Substitutions in a minibinder against 4-hydroxythreonine-4-phosphate dehydrogenase

The binder covers a largely hydrophobic strand and its neighbouring helices, bordered by lysines and an arginine, on 4-hydroxythreonine-4-phosphate dehydrogenase from Candidatus Pelagibacteraceae. All structures and changes in binding described here are computed, not measured.

Target sequence: MKNKIGFALINGPISKKHFLEKKFLGITEYLAHKTNTKNNEVMLIYNDKISVSPMTTHLPLKEVNKKIKTGMIVKKIKLINSFYKKYLNKKIKFAVCGLNPHCETVNKFSEEDKIIKPAIKILKRNKINVEGPLSADTLFMKKNIKKYDVFIGMYHDQVLGPIKALFGFNSINITLGLPFIRISPDHGPNNSMFGKNKSDPKSLIESLSFLKKIRAN

Starting binder, 65 residues: MTKAVKFILEKLKAVGLENDPDVQVFGSTPESIRKFREVRAPWGKGLDDDDFDQDGDWFIIRLRL

Co-folded model of the target and the binder:
Amino acid sequence: MKNKIGFALINGPISKKHFLEKKFLGITEYLAHKTNTKNNEVMLIYNDKISVSPMTTHLPLKEVNKKIKTGMIVKKIKLINSFYKKYLNKKIKFAVCGLNPHCETVNKFSEEDKIIKPAIKILKRNKINVEGPLSADTLFMKKNIKKYDVFIGMYHDQVLGPIKALFGFNSINITLGLPFIRISPDHGPNNSMFGKNKSDPKSLIESLSFLKKIRAN
Amino acid sequence: MTKAVKFILEKLKAVGLENDPDVQVFGSTPESIRKFREVRAPWGKGLDDDDFDQDGDWFIIRLRL
């Protein structure tokens, strides 16, 4: 994503009234629309220890199995891999979560067999260091936290729940797949950085420190 | 200068970016919105003025990579 007009944005709170009245589900979808990068966006929740990325974000759970596709998973993981290589100069190991409990089903046509395993095979053929599908119920145990750099979930809460439980709000929300790197500090509910004399938002400092880090590379 | 912009400038100072020529801060003033319009061209049809609530306490920090 480096070029002579390459840049990164940090945005603070923006009124959801304007987004909803313009029929967008969230800030990420709005930015993708305005920049003609719809469906290319990738959410990456980042901190110094690990990162997570869900393959679907704002879908009802019953729609997730219809949306996940081999090609989409391959494209998004390639984008994350290129980001780490280009801006962090880091080779990383991916852990890819299955959709079903224990990556098992009584059906012969599980999403693990039809969608996820084929994506992992393609990624390995492209020399990307990836393992999976792994069982979600043990994915974030201490040994795996030390073993993997980026954890890929099939849906939002599968990976955002665990990372918030482990690291709270000390992660930053990065949007990839736009013509720029977008960062939203992770503030939690009802958190305002302005007009209050209550707390210093660590997430903004982490976002700024991250931008200094990637610019230096 | 808004409360949000003052707060952001303090945090920029804390990480050593206060005087960095590649850092721009935009807030919810008409002048800041006009300046943001001037730099958004790399985004094609990017954000426009009515996408920002003038009464909102928002900011954008642009850092040239």
């Amino acid at each position: 994503m480096k070029n002579k007009i390459g840049f990164a944005l940090i945005n603070g709170p923006i009124s959801k009234k304007h987004f909803l009245e313009k029929k967008f589900l969230g800030i990420t979808e709005y930015l993708a629309h305005k920049t003609n990068t719809k469906n290319n966006e990738v959410m990456l929740i980042y901190n110094d220890k690990i990162s997570v990325s869900p393959m679907t974000t704002h879908l009802p759970l019953k729609e997730v199995n219809k949306k996940i596709k081999t090609g989409m998973i391959v494209k998004k993981i390639k984008l994350i891999n290129s980001f780490y290589k280009k801006y962090l100069n880091k080779k990383i190991k991916f852990a890819v979560c299955g959709l079903n409990p224990h990556c098992e089903t009584v059906n012969k046509f599980s999403e693990e067999d039809k969608i996820i395993k084929p994506a992992i095979k393609i990624l390995k053929r492209n020399k990307i260091n990836v393992e999976g599908p792994l069982s979600a119920d043990t994915l974030f145990m201490k040994k795996n936290i030390k073993k993997y750099d980026v954890f890929i979930g099939m849906y939002h809460d599968q990976v955002l729940g665990p990372i918030k439980a482990l690291f709270g709000f000390n992660s930053i929300n990065i949007t990839l797949g736009l013509p720029f790197i977008r960062i939203s500090p992770d503030h939690g509910p009802n958190n305002s950085m302005f007009g209050k004399n209550k707390s210093d938002p660590k997430s903004l400092i982490e976002s700024l420190s991250f931008l200094k880090k990637i610019r230096a590379n | 200068m808004t409360k949000a912009v003052k707060f952001i400038l303090e945090k920029l100072k804390a990480v050593g970016l206060e005087n960095d020529p590649d850092v721009q801060v935009f807030g919810s003033t008409p002048e800041s919105i006009r300046k943001f319009r001037e730099v958004r061209a790399p985004w094609g049809k990017g954000l426009d003025d009515d996408d920002f609530d003038q009464d909102g306490d928002w900011f954008i920090i642009r850092l040239r990579l």

In the starting design, the first baseline, binder F59, I61, L63 and L65 make backbone hydrogen bonds with target G12, I10, A8 and G6, respectively. The binder's first helix lies against target L204, I205 and L208, and an acidic binder loop meets target K22 and K34.

Taken together, L17Y, F59Y and L63W appear binding-neutral in the prediction. Binder Y17 still rests on target K212, Y59 adds a hydrogen bond to target H187, and W63 keeps the backbone bond to target A8. Binder K11 and L12 lose contacts with the target helix, which may offset any gain. The baseline stands.

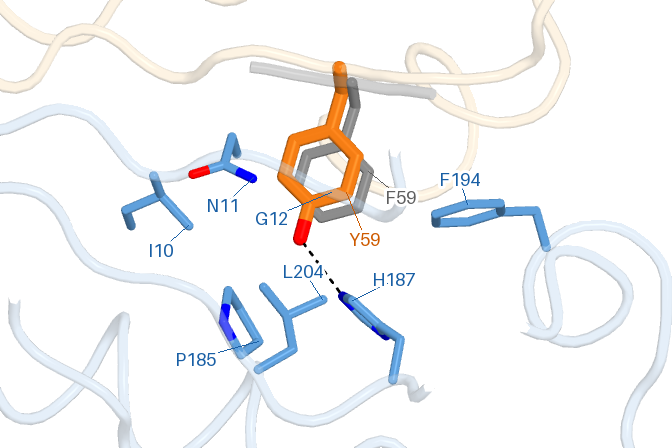
F59Y near target G12, H187 and F194, with the old side chain gray, the new one orange and target residues blue. These views use one predicted model apiece and draw its polar contacts as dashes; the text follows the consensus of the predictions, so the two can differ.

Flag on I61W: possible loss of predicted affinity. Binder I61 lies against target I10 and pairs with its backbone, whereas the tryptophan candidate cannot be placed reliably. The indole may be too bulky for this strand position, and I61 stays.

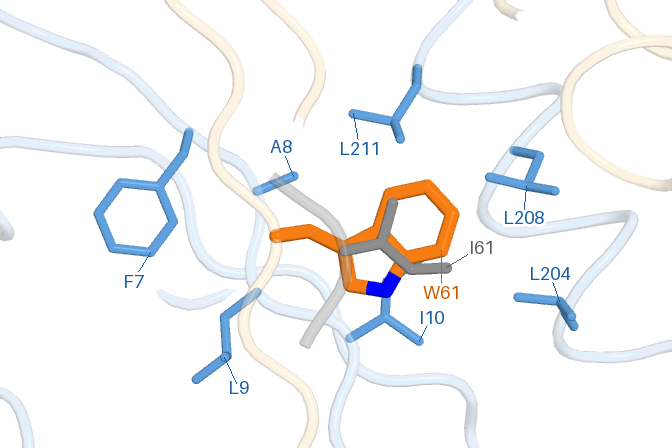
I61W near target I10, L204 and L208.

Within the binder, the F59Y and L63M changes increase predicted affinity. Both keep their backbone bonds. Binder Y59 gains target I10 while losing M193, F194 and L204; binder M63 adds target K212, and binder L17 reaches target L208. Flexible methionine may fit the helix better, but its effect is not isolated. This candidate becomes the baseline.

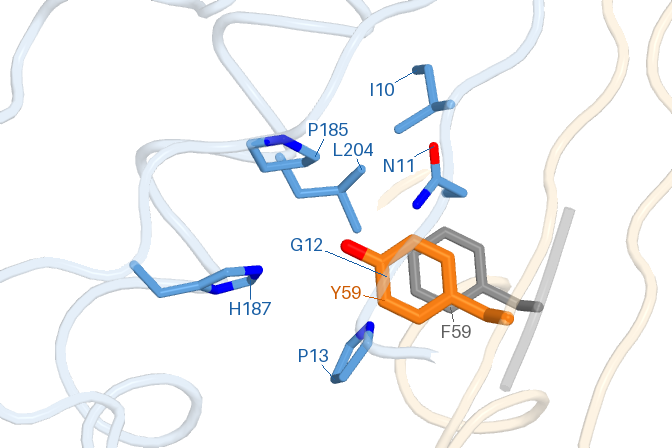
F59Y near target I10, N11 and G12.

Taken on its own, V15D appears to disfavor modelled binding. Binder V15 touches target L208 and K212. Aspartate forms a salt bridge with that lysine but leaves the leucine, and binder K11 and L12 also lose packing. The charge pair probably cannot repay the lost hydrophobic contact, and V15 stays.

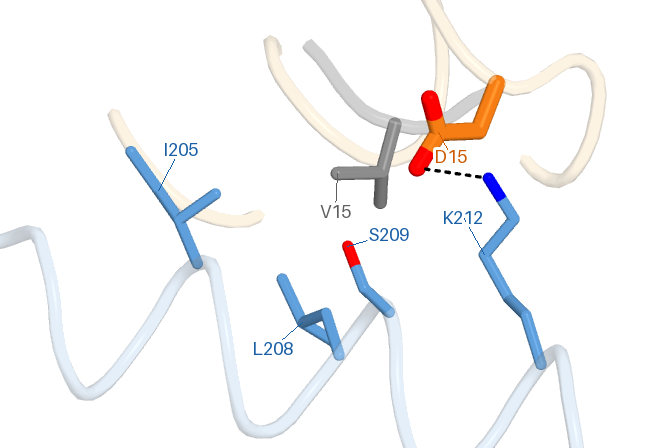
V15D near target L208 and K212.

Flag on L65D: possible drop in computed affinity. Binder L65 sits among target F7, A8, Y87 and I214. Aspartate gives up this packing and the backbone pairing with target G6, hydrogen bonding to the backbone of target F7 instead. A carboxylate seems poorly suited to this nonpolar patch, and the baseline is unchanged.

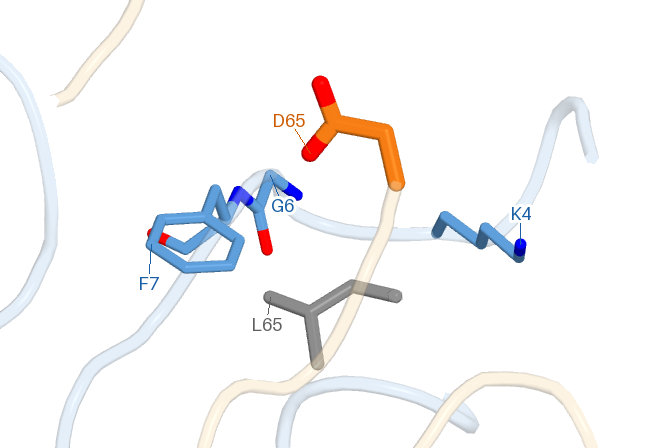
L65D near target K4, G6 and F7, with the old binder laid onto the new pose.

The W43L, D57Q and R62L changes do not appreciably alter predicted affinity. Binder position 43 keeps target F180 but loses target L9, which binder L62 picks up, perhaps in compensation. Binder position 57 only grazes the target in either form. None is carried forward.

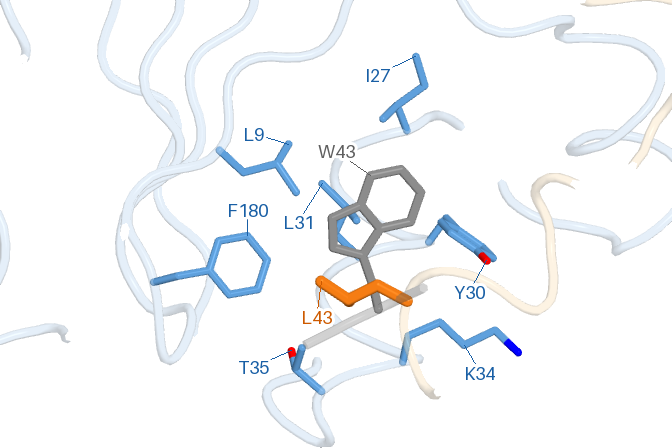
W43L near target L9 and F180.

By itself, L17D appears to disfavor predicted binding. Binder L17 spans target L208 and K212, while aspartate holds only the lysine, with a salt bridge. Binder V15 also loses target L208. As at position 15, nonpolar cover seems worth more than an added charge pair. Leucine is retained.

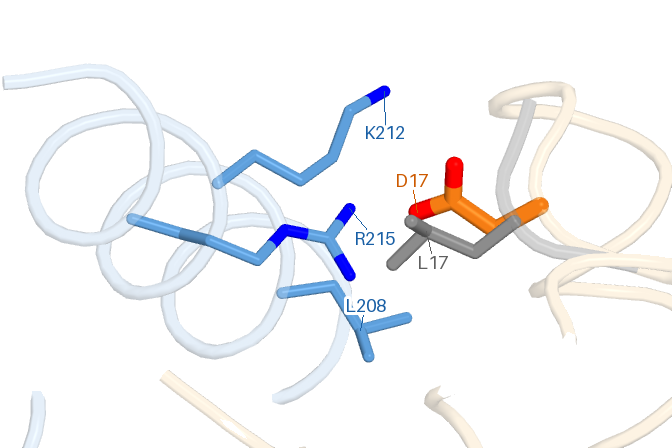
L17D near target L208, K212 and R215.

Flag on I8A: possible gain in predicted affinity. Both side chains only brush target L204, so direct contact does not explain the result. Binder F7, D53 and D57 gain contacts with target S199, H18 and N197, respectively, suggesting that the smaller residue lets the binder settle differently. I8A joins the baseline.

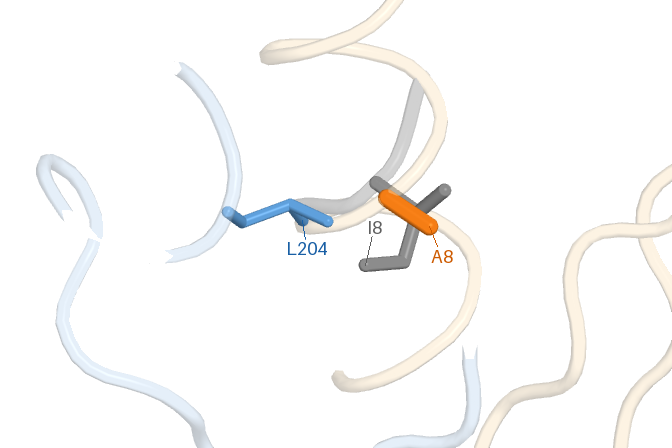
I8A near target L204.

Within the binder, K11A and R40M together raise modelled affinity. Binder R40 has no lasting target contact, but M40 lies against target F7, L9 and F180. Binder A11 keeps target L204 and releases P201 and I205. The methionine's hydrophobic packing is a plausible cause, although neither substitution is tested alone. Both are carried forward.

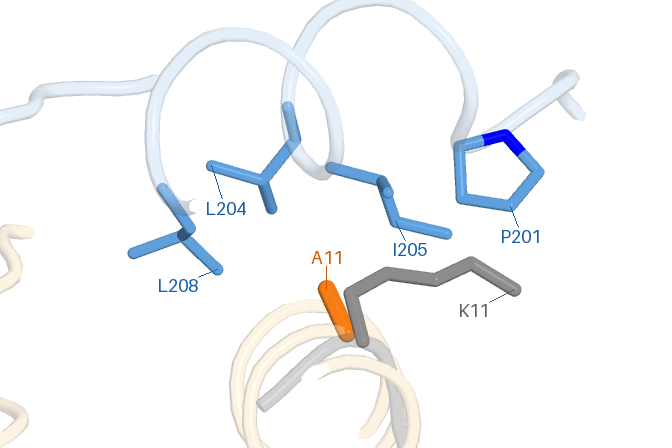
K11A near target P201, L204 and I205.

As a pair, K3Q and D51N appear neutral for computed binding. Binder N51 loses the salt bridges to target K22 and K34 and the hydrogen bond to target Y30, yet still touches that ring and adds target F19. Binder Q3 settles against target G195. These salt bridges seem dispensable in this setting. The baseline stands.

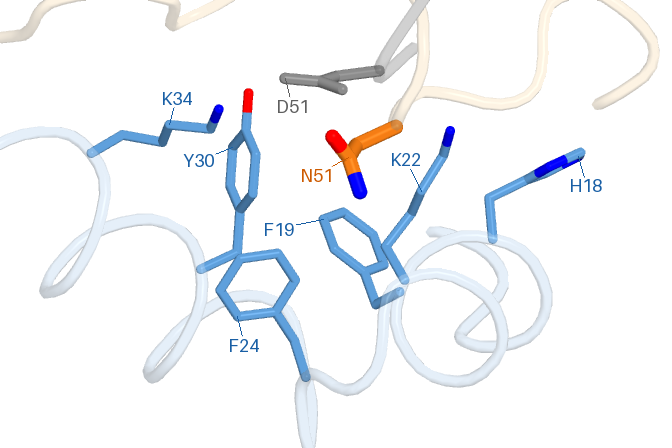
D51N near target F19, K22, Y30 and K34.

Flag on Y59F and L65I: possibly no change in predicted affinity. Binder F59 keeps the tyrosine's contacts and adds target M193, so the hydroxyl seems to matter little. Binder I65 preserves the backbone bond to target G6 and packing with target F7 and I214, as a similarly sized aliphatic residue might. Neither is adopted.

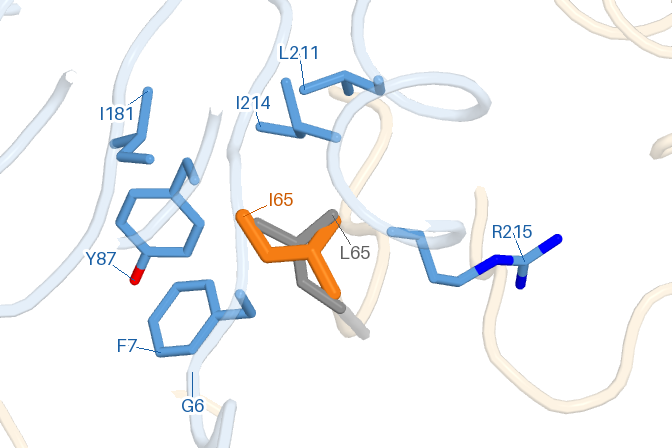
L65I near target G6, F7, Y87 and I214.

The W43Y, G44M and R64N changes increase the binder's predicted affinity. Binder G44 scarcely reaches the target, whereas M44 lies on target L31 and K34. Binder Y43 keeps the contacts with target F7 and P179, and position 64 remains peripheral. The added side chain at 44 may explain the gain, but the credit belongs to the set, which enters the baseline.

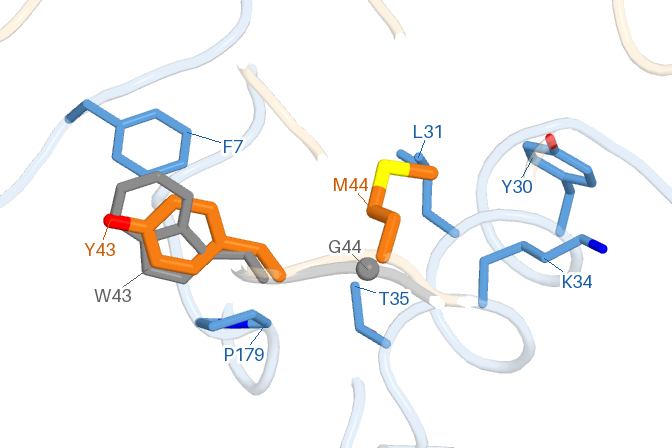
W43Y and G44M near target F7, L31, K34 and P179.

Taken on its own, D53R appears binding-neutral in the model. Binder D53 only skims target H18, while arginine runs along target H18 through E21 and makes a backbone bond with F19. The extra contacts bring no clear benefit, perhaps because ordering a long, flexible side chain has a cost. D53 stays.

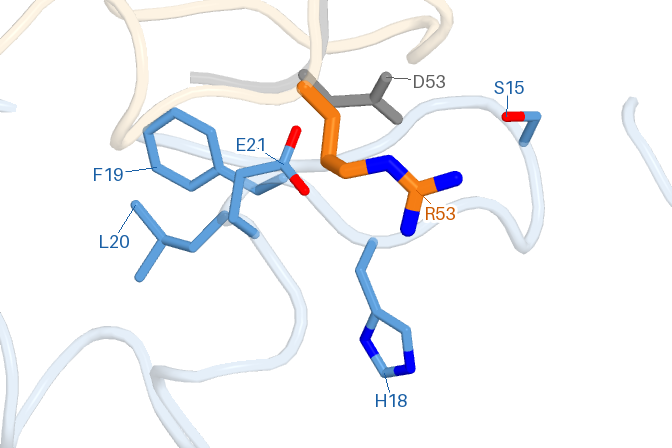
D53R near target H18, F19, L20 and E21.

Flag on M44I and N64R: possibly no effect on computed affinity. Binder I44 keeps target K34 but loses L31, and binder R64 remains at the fringe. A new salt bridge from binder D50 to target K22 may help balance the lost packing. The baseline is kept.

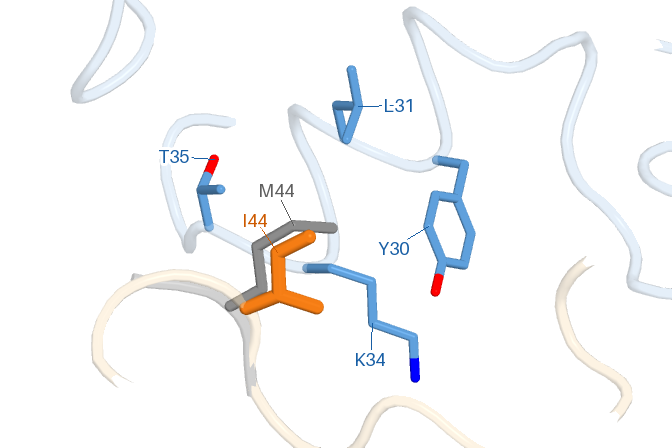
M44I near target L31 and K34.

Within the binder, the L12F and L65A changes sharply decrease predicted affinity. Binder F12 still touches target L208. Binder A65 loses the backbone bond to target G6 and the packing with target F7, Y87, L211 and I214. Together with L65D, this suggests that the strand's end needs a sizeable hydrophobic anchor, though a cost from F12 is not excluded. Both are set aside.

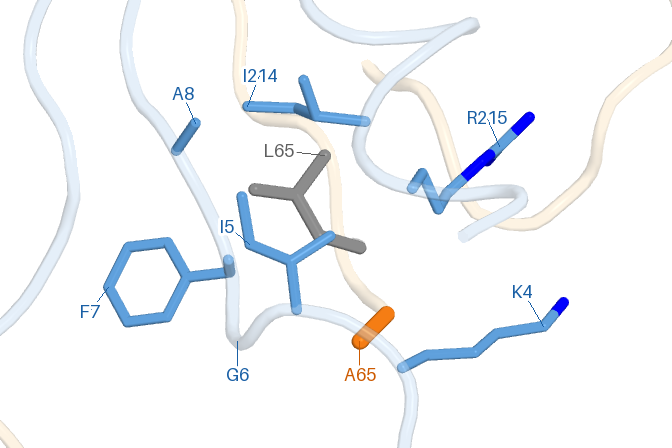
L65A near target K4, G6, F7 and I214.

Taken together, Y43F, I60L and N64V appear neutral for predicted binding. Binder F43 holds target F7 and P179 without a hydroxyl, binder L60 touches target N11, and binder V64 makes only glancing contact. Small packing gains and losses around target L9 and I10 seem to cancel, and the baseline stands.

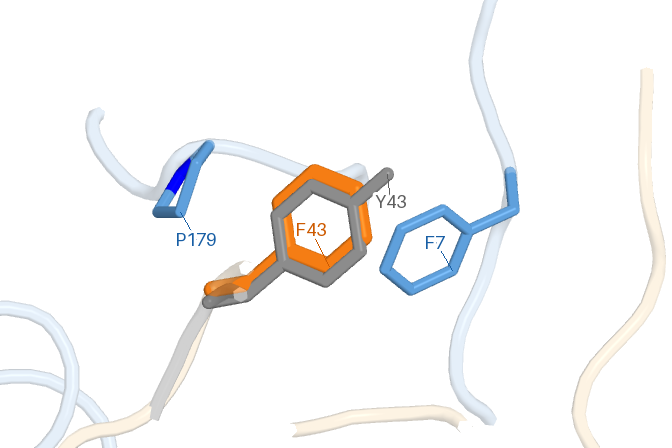
Y43F near target F7 and P179.

The best design overall carries I8A, K11A, R40M, W43Y, G44M, F59Y, L63M and R64N. It ranks far above the start in predicted binding, and its interface is modelled with confidence.

Final sequence: MTKAVKFALEALKAVGLENDPDVQVFGSTPESIRKFREVMAPYMKGLDDDDFDQDGDWYIIRMNL

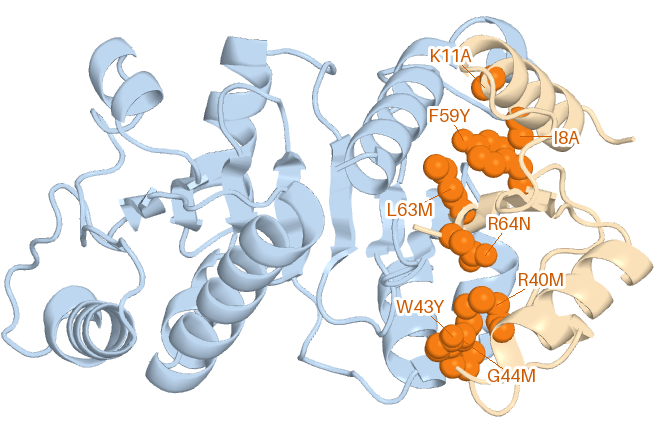
The whole final complex, with the target pale blue, the binder pale orange and side chains that differ from the start as orange spheres.

The predictions favor a binder whose positions 59, 61, 63 and 65 pair with the target backbone from G12 to G6. They accept phenylalanine or tyrosine at 59, prefer isoleucine to tryptophan at 61, and call for leucine or isoleucine at 65. Methionines at binder 40, 44 and 63 each belong to a favored combination, reaching target F7, L9 and F180 from 40, target L31 from 44, and target L211 and K212 from 63.

In and just after the binder's first helix, the predictions favor a small residue at 8 and nonpolar residues at 15 and 17 to cover target L208. Changes of charge at binder 51 and 53 appear to matter little. The choices to avoid are aspartate at 15, 17 or 65, even where it forms a salt bridge, a very bulky residue at 61, and probably a very small one at 65.